Antibody Fv design against a bacterial GIY-YIG domain-containing protein

Target sequence: MKKFYFYILRCKDSTLYCGSTNNTKNRIKRHNAGHGSIYVRAHGGGEMVYFESYPTLAEAMRREVEVKKWTRQKKENLIKAFKL

Starting Fv, with VH and VL each numbered sequentially: VH: QVQLLESGAELARPGASVKLSCKASGYTSTDYATQWVRQRPGQGLEWIGAIYPSVGIIRYSQKFKGKATLTADTSSSTASMQLSSLASEDSAVYYCARNDYYGTYWGQGTSVTVSS VL: DIQMTQSPSSLSASLGGKVTITCKANQDVERRVAWYQHKPGKGPRLLIYYANKLESGISSRFSGSGSGRDYSFSISNLEPEDAATYYCLQGWDFSATFGGGTKLEIK

Predicted complex (target, then binder):
């Protein structure tokens, strides 16, 4: 069953990065190898602290655009509520 | 001190519906998720689903799709779960849990008994 | 849904001892595993999240480890109040699955 993901990555300097991918494990590897995004590389790599699945990449990307507009506190609230 | 107040015990006929509620007291945040879990007699815990209305998330375990319906009213700090088409295997203790920025809080459980 | 196979199903141990419980997922769950304690008449209690992080206010006698599909949970220096049923829980995509549980008895 193929899924697409919206995710939040916490960088080593504690800044948050939002993205979309079809493979969370591969995407974190690329980010930490410095090949994912300029932002994540500049902030020292990171760790995925949140993700949601969607049936299509377009839906995951739409969620990414939405969440990028949220305040830092609202993103932190989401991450904390995801704590399992 | 935050407490989750679950609705009282339910006795129902097969095929009926019940609505369980979970309300926080001593709590001021409106940005939270609520999870629902059950335990049937002699069985382990089963995860039912979760709702986080301020961020647009509702999730169900596959077993409970069509059985459970989750709603929330953040103005009253109340989350609810409706169980439909009740059968004897739905007899269980049902727990709610609230997750927010400050922590995870669990209710004491609500008993549902389905008897013919 | 992801499946979690928890073992053993029951366990007996002496005060002051140490126990270890395991869970295996049927796919990589990227360390999104929590460990819960459950006692009759009470709600479940979160002990460990994200595989190895101790929840606030929980004794460091509890610990967790693991990655990929394989996760472990340990209690050291067992005390009488540790008698309970313990569950792993995977939490992938705001959806979750409990393991079958381990009933711990203290002799």
């Amino acid at each position: 069953m193929k899924k697409f993901y919206f995710y939040i990555l916490r960088c080593k300097d504690s800044t948050l990065y939002c993205g979309s991918t079809n493979n969370t494990k591969n995407r974190i590897k690329r980010h930490n190898a410095g090949h994912g995004s300029i932002y994540v590389r500049a902030h020292g790599g990171g760790e995925m602290v949140y993700f949601e699945s969607y049936p299509t990449l377009a839906e995951a990307m739409r969620r990414e655009v939405e969440v990028k507009k949220w305040t830092r506190q609202k993103k932190e609230n989401l991450i904390k509520a995801f704590k399992l | 001190q935050v407490q989750l107040l679950e609705s009282g015990a339910e006795l129902a006929r097969p095929g009926a519906s019940v609505k369980l509620s979970c309300k926080a007291s001593g709590y001021t945040s409106t940005d939270y998720a609520t999870q629902w879990v059950r335990q049937r007699p002699g069985q382990g815990l089963e995860w039912i689903g979760a709702i986080y209305p301020s961020v647009g998330i509702i999730r169900y375990s596959q077993k409970f799709k069509g059985k459970a319906t989750l709603t929330a009213d953040t103005s009253s700090s109340t989350a609810s779960m409706q169980l439909s088409s009740l059968a004897s295997e739905d007899s269980a203790v049902y727990y709610c849990a609230r997750n927010d920025y400050y922590g995870t809080y669990w209710g004491q459980g609500t008993s549902v008994t389905v008897s013919s | 849904d992801i499946q979690m196979t928890q073992s053993p199903s029951s366990l007996s141990a002496s005060l002051g001892g140490k126990v270890t419980i395991t869970c295996k997922a049927n796919q990589d769950v990227e360390r999104r595993v929590a460990w819960y304690q459950h006692k009759p008449g009470k709600g479940p209690r979160l002990l460990i999240y994200y595989a190895n992080k101790l929840e606030s206010g929980i004794s460091s006698r509890f610990s967790g480890s693991g990655s990929g599909r394989d996760y472990s949970f340990s209690i050291s220096n067992l005390e009488p109040e540790d008698a309970a049923t313990y569950y792993c829980l995977q939490g992938w995509d705001f959806s979750a699955t409990f393991g079958g549980g381990t009933k711990l008895e203290i002799k």

All structures and outcomes here are model predictions, not experimental results.

When introduced into the starting design, VH Y52N + VH D100G + VL D93G is predicted to impair binding. In the parent, VH Y52 rests on target L78 and A81, VH D100 grazes target K80 and A81, and VL D93 hydrogen-bonds to target S53. The mutant has no reliable pose. All three side chains shrink, and the blame cannot be divided.

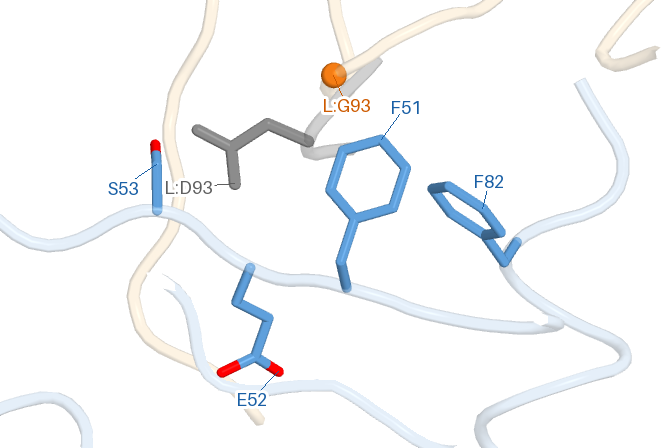
VL D93G near target E52 and S53, with the old side chain gray, the new one orange and target residues blue. In every panel, a dashed line is a polar contact in that particular model; some don't hold up in repeat predictions, and the text doesn't count them.

For VL D93Y, predicted binding is much lower. The aspartate lies against target E52 and hydrogen-bonds to both the side chain and backbone of target S53. The mutant cannot be placed with confidence; a bulky ring probably cannot reproduce this close polar fit.

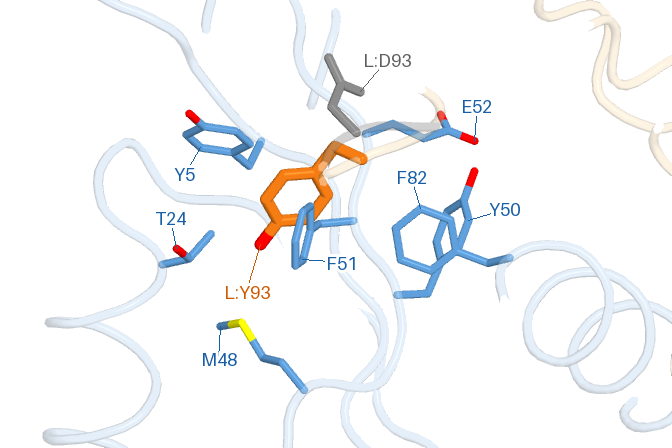
VL D93Y laid onto the parent's pose, near target F51 and E52.

The VL Y49P mutant's computed affinity appears far lower than the parent's. This framework tyrosine lies against target K83, and no dependable pose emerges without it. Proline removes a ring well suited to a lysine side chain and may also distort the strand before CDR-L2.

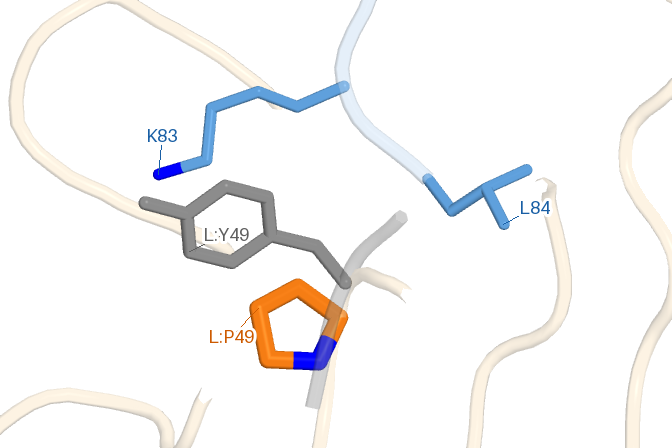
VL Y49P near target K83 and L84.

The binder with VH R59F + VL R32F + VL Y49E is a much weaker predicted hit than the parent. VH R59 only brushes target E52 and S53, but VL R32 hydrogen-bonds to the backbone of target F82, which phenylalanine cannot do. Glutamate also replaces the ring beside target K83. The pose is uncertain, and no single cause is isolated.

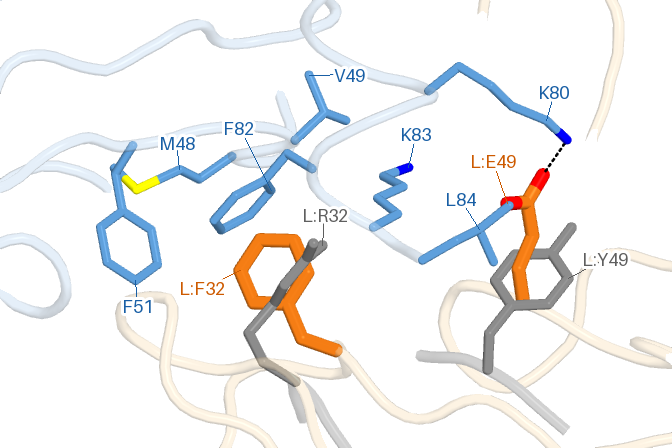
VL R32F + VL Y49E near target F82 and K83.

For the VH Y101W mutant, the modelled interface binds about the same, so the parent stays. Tyrosine contacts target E76, N77 and K80; tryptophan loses N77 but adds a backbone hydrogen bond to K80. Elsewhere, VH S54 gains a bond to target K74, VL R32 shifts its bond from target F82 to M48, and VL Y50 loses target E47. Gains and losses may cancel.

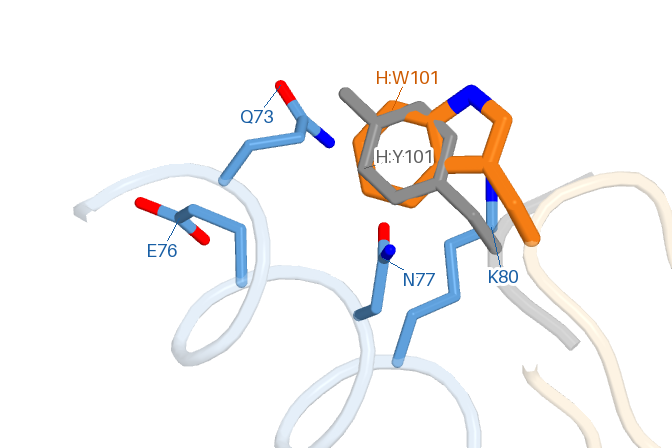
VH Y101W beside target E76, N77 and K80.

VL N52S seems not to matter for predicted binding and is not kept. Neither residue contacts the target consistently, which fits a neutral exchange of small polar side chains.

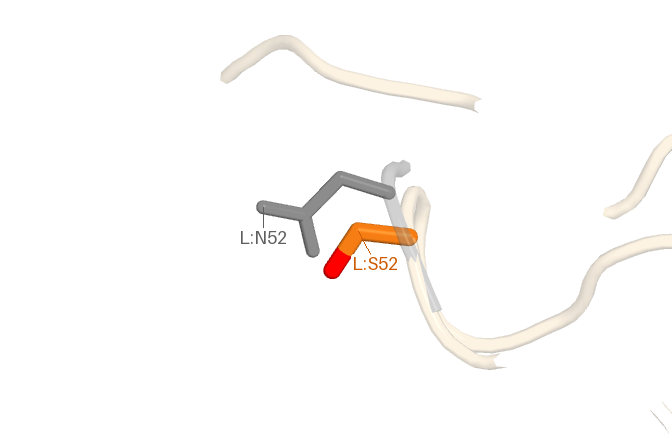
VL N52S, with no target residue close enough to draw.

Introducing VL W92L is predicted to impair binding. The tryptophan sits against target Y5 and F51, whereas the mutant has no trustworthy pose. Leucine is hydrophobic too, but probably lacks the broad, flat face these rings favor.

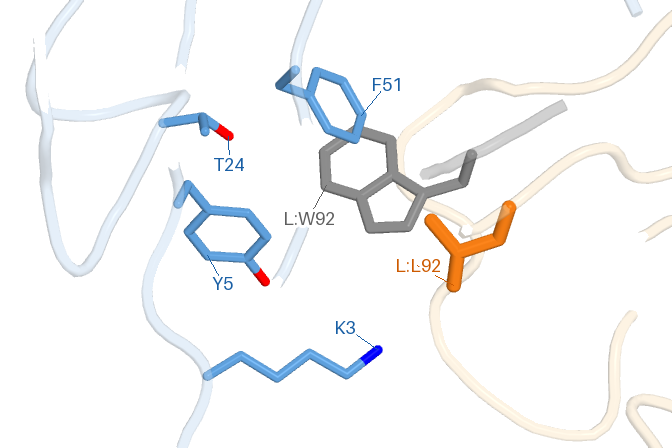
VL W92L near target Y5 and F51.

For VH I58L + VL E30L + VL F94P, predicted binding is higher, and this mutant becomes the parent. VL E30 scarcely reaches target T24 and K25, while leucine settles against target F51. VL P94 gives up the phenylalanine's contacts with target Y50, L78, A81 and F82, and merely grazes target S53. VH 58 makes no lasting contact either way. VH S54 and V55 also pick up target K74. The new hydrophobic contact at F51 may help, but no mutation is tested alone.

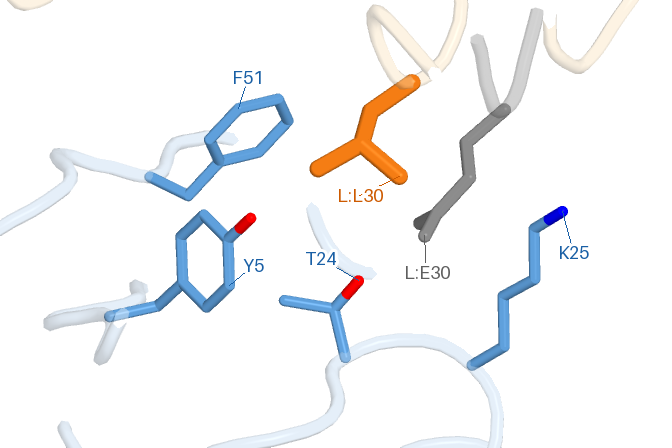
VL E30L near target K25 and F51.

Compared with this parent, VH Y52I + VL D28Y + VL G91W appears to have far lower computed affinity. VH Y52 now lies against target N77 and A81, VL D28 forms a salt bridge with target K25, and VL G91 just reaches target L84. No reliable pose results. Losing the charge pair, losing the ring or crowding L84 could each contribute.

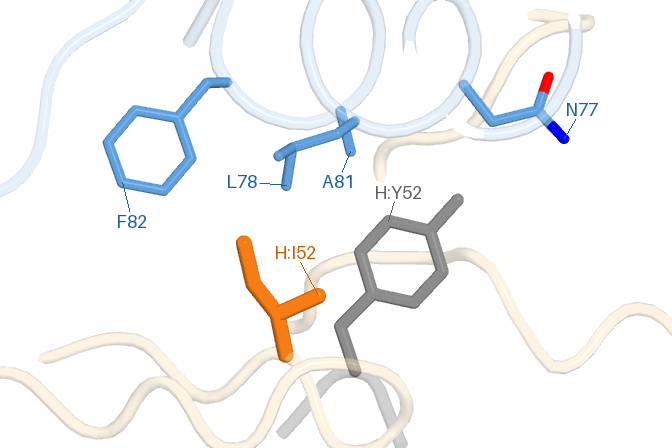
VH Y52I near target N77 and A81.

The binder with VH S54H + VH V55I + VL L30D is a much weaker predicted hit than the parent. The backbones of VH S54 and V55 hydrogen-bond to target K74 and R63 respectively, and the valine nestles against target W70, K74 and L78. The mutant's placement is unresolved. Larger side chains may crowd this turn, while aspartate at VL 30 replaces a hydrophobic contact with target F51.

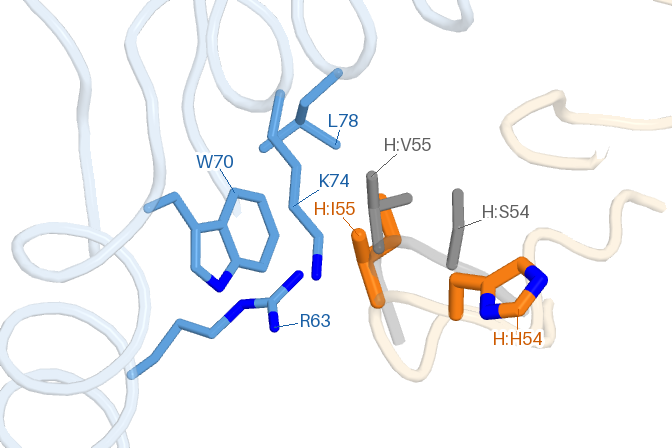
VH S54H + VH V55I near target R63, W70, K74 and L78.

For the VH A33L + VH Y52M mutant, the modelled interface binds better, making it the new parent. VH A33 has no steady contact, but leucine reaches target L84. VH M52 keeps the tyrosine's contact with target A81 and drops N77, while VH N99 gains a hydrogen bond to the A81 backbone. The pair plausibly fits this nonpolar surface better, though their separate effects are unknown.

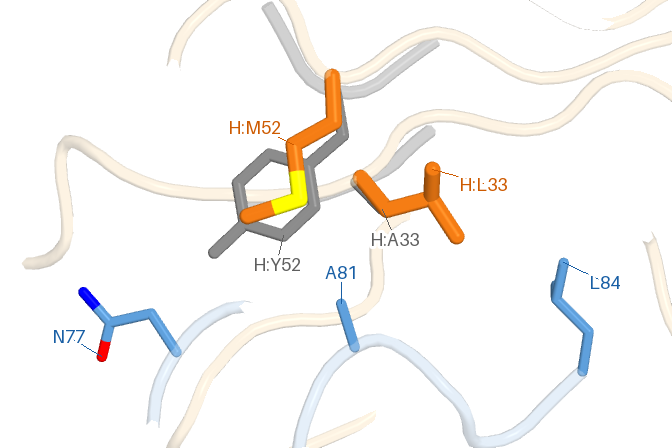
VH A33L + VH Y52M near target N77, A81 and L84.

VL W92Y seems to help predicted binding and is carried forward. In the current parent, the tryptophan lies against target Y50, F82 and L84. Tyrosine instead meets target Y5 and F51 and hydrogen-bonds to Y5, although VH L33 and Q35 lose target L84. Given the earlier leucine result, an aromatic ring appears useful here, and the hydroxyl may anchor it.

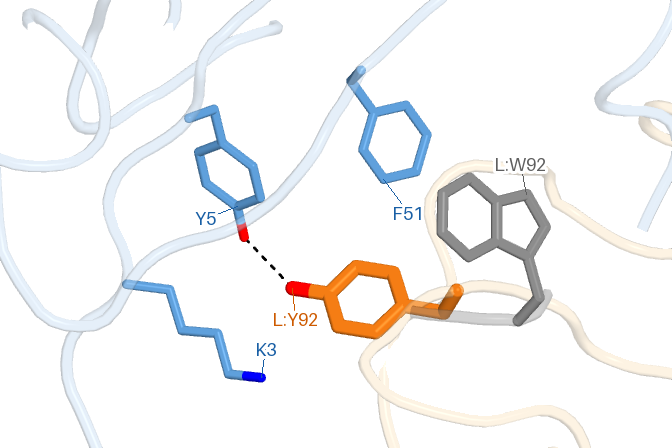
VL W92Y near target Y5 and F51, with the parent laid onto the new pose.

When introduced into this parent, VH L33I + VL D93P is predicted to impair binding severely. VH L33 now touches target F82, and isoleucine adds A81. Proline trades the aspartate's contact with target S53 for F51 and E52. VL L30 loses target Y5, and VL R32 loses target F82 and moves its hydrogen bond from target F51 to M48. VL Y92 gains a bond to target T24. These shifts do not clearly explain so large a drop.

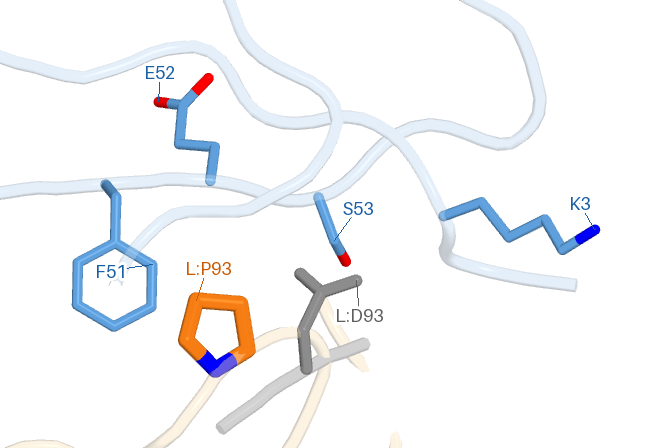
VL D93P near target F51, E52 and S53.

For VL K53T + VL D93K, predicted binding is much lower. Threonine cannot keep the salt bridge from VL K53 to target E47, and lysine reverses the charge beside target S53. With no dependable pose, either or both could be responsible.

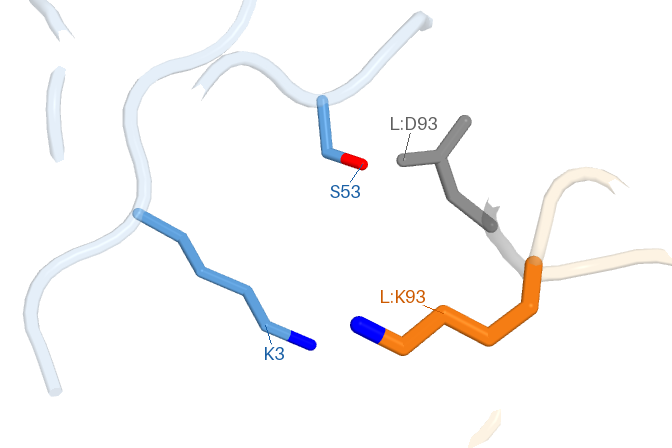
VL D93K near target K3 and S53.

The computed affinity of VH Q35N + VH N99D + VL Y49V appears far lower than the parent's. VH Q35 only skims target L84, VH N99 hydrogen-bonds to the backbone of target A81, and VL Y49 supports target K83. The mutant cannot be positioned reliably. Aspartate lacks asparagine's donor group and valine lacks the ring, so both are plausible causes.

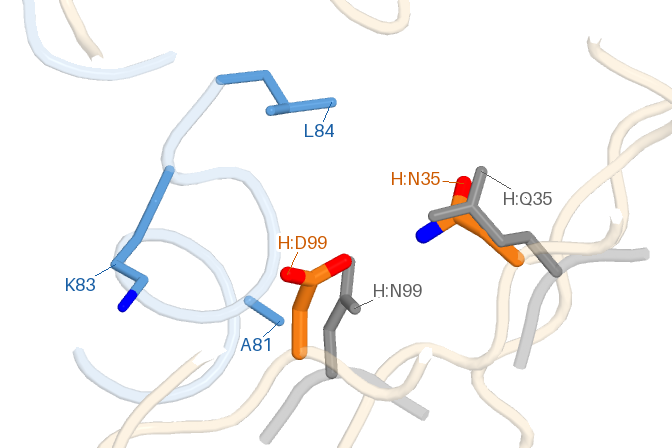
VH Q35N + VH N99D near target A81, K83 and L84.

The best design carries VH A33L + VH Y52M + VH I58L + VL E30L + VL W92Y + VL F94P. It is predicted to bind far better than the start, with moderate confidence in the interface.

Final sequence: VH: QVQLLESGAELARPGASVKLSCKASGYTSTDYLTQWVRQRPGQGLEWIGAIMPSVGILRYSQKFKGKATLTADTSSSTASMQLSSLASEDSAVYYCARNDYYGTYWGQGTSVTVSS VL: DIQMTQSPSSLSASLGGKVTITCKANQDVLRRVAWYQHKPGKGPRLLIYYANKLESGISSRFSGSGSGRDYSFSISNLEPEDAATYYCLQGYDPSATFGGGTKLEIK

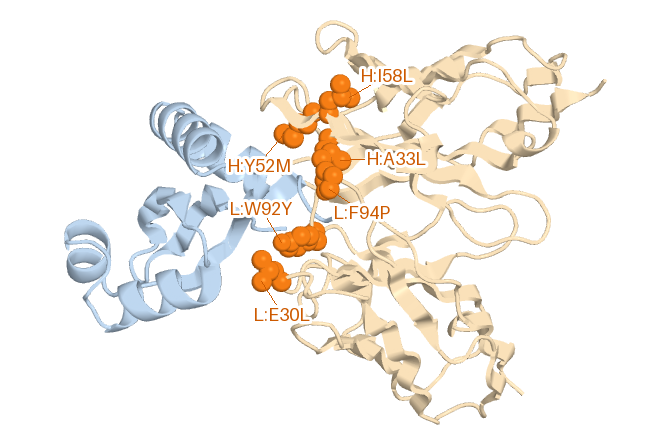
The final complex, with the target pale blue, the binder pale orange and side chains that differ from the start as orange spheres.

The predictions favor hydrophobic cover on two parts of this target. The Y5 and F51 patch takes leucine at VL 30 and an aromatic at VL 92, preferably tyrosine, the only improvement isolated to one mutation. The helical and C-terminal surface takes VH M52 at target L78 and A81, VH L33 at F82, and compact VH V55 at W70 and L78. Either tyrosine or tryptophan at VH 101 suits target E76 and K80.

Around these, the favored design pairs VL D28 with target K25, VL K53 with target E47, and VL E55 with target K83, and keeps hydrogen-bond donors at VH N99 and VL R32 facing the target backbone. The predictions disfavor leucine at VL 92 and replacing VL Y49 or VL D93: every mutant altering either of those two fares worse, though only Y49P and D93Y are tested alone. Enlarging VH 54, VH 55 or VL 91 and breaking salt bridges also look risky, on evidence from combined mutations only.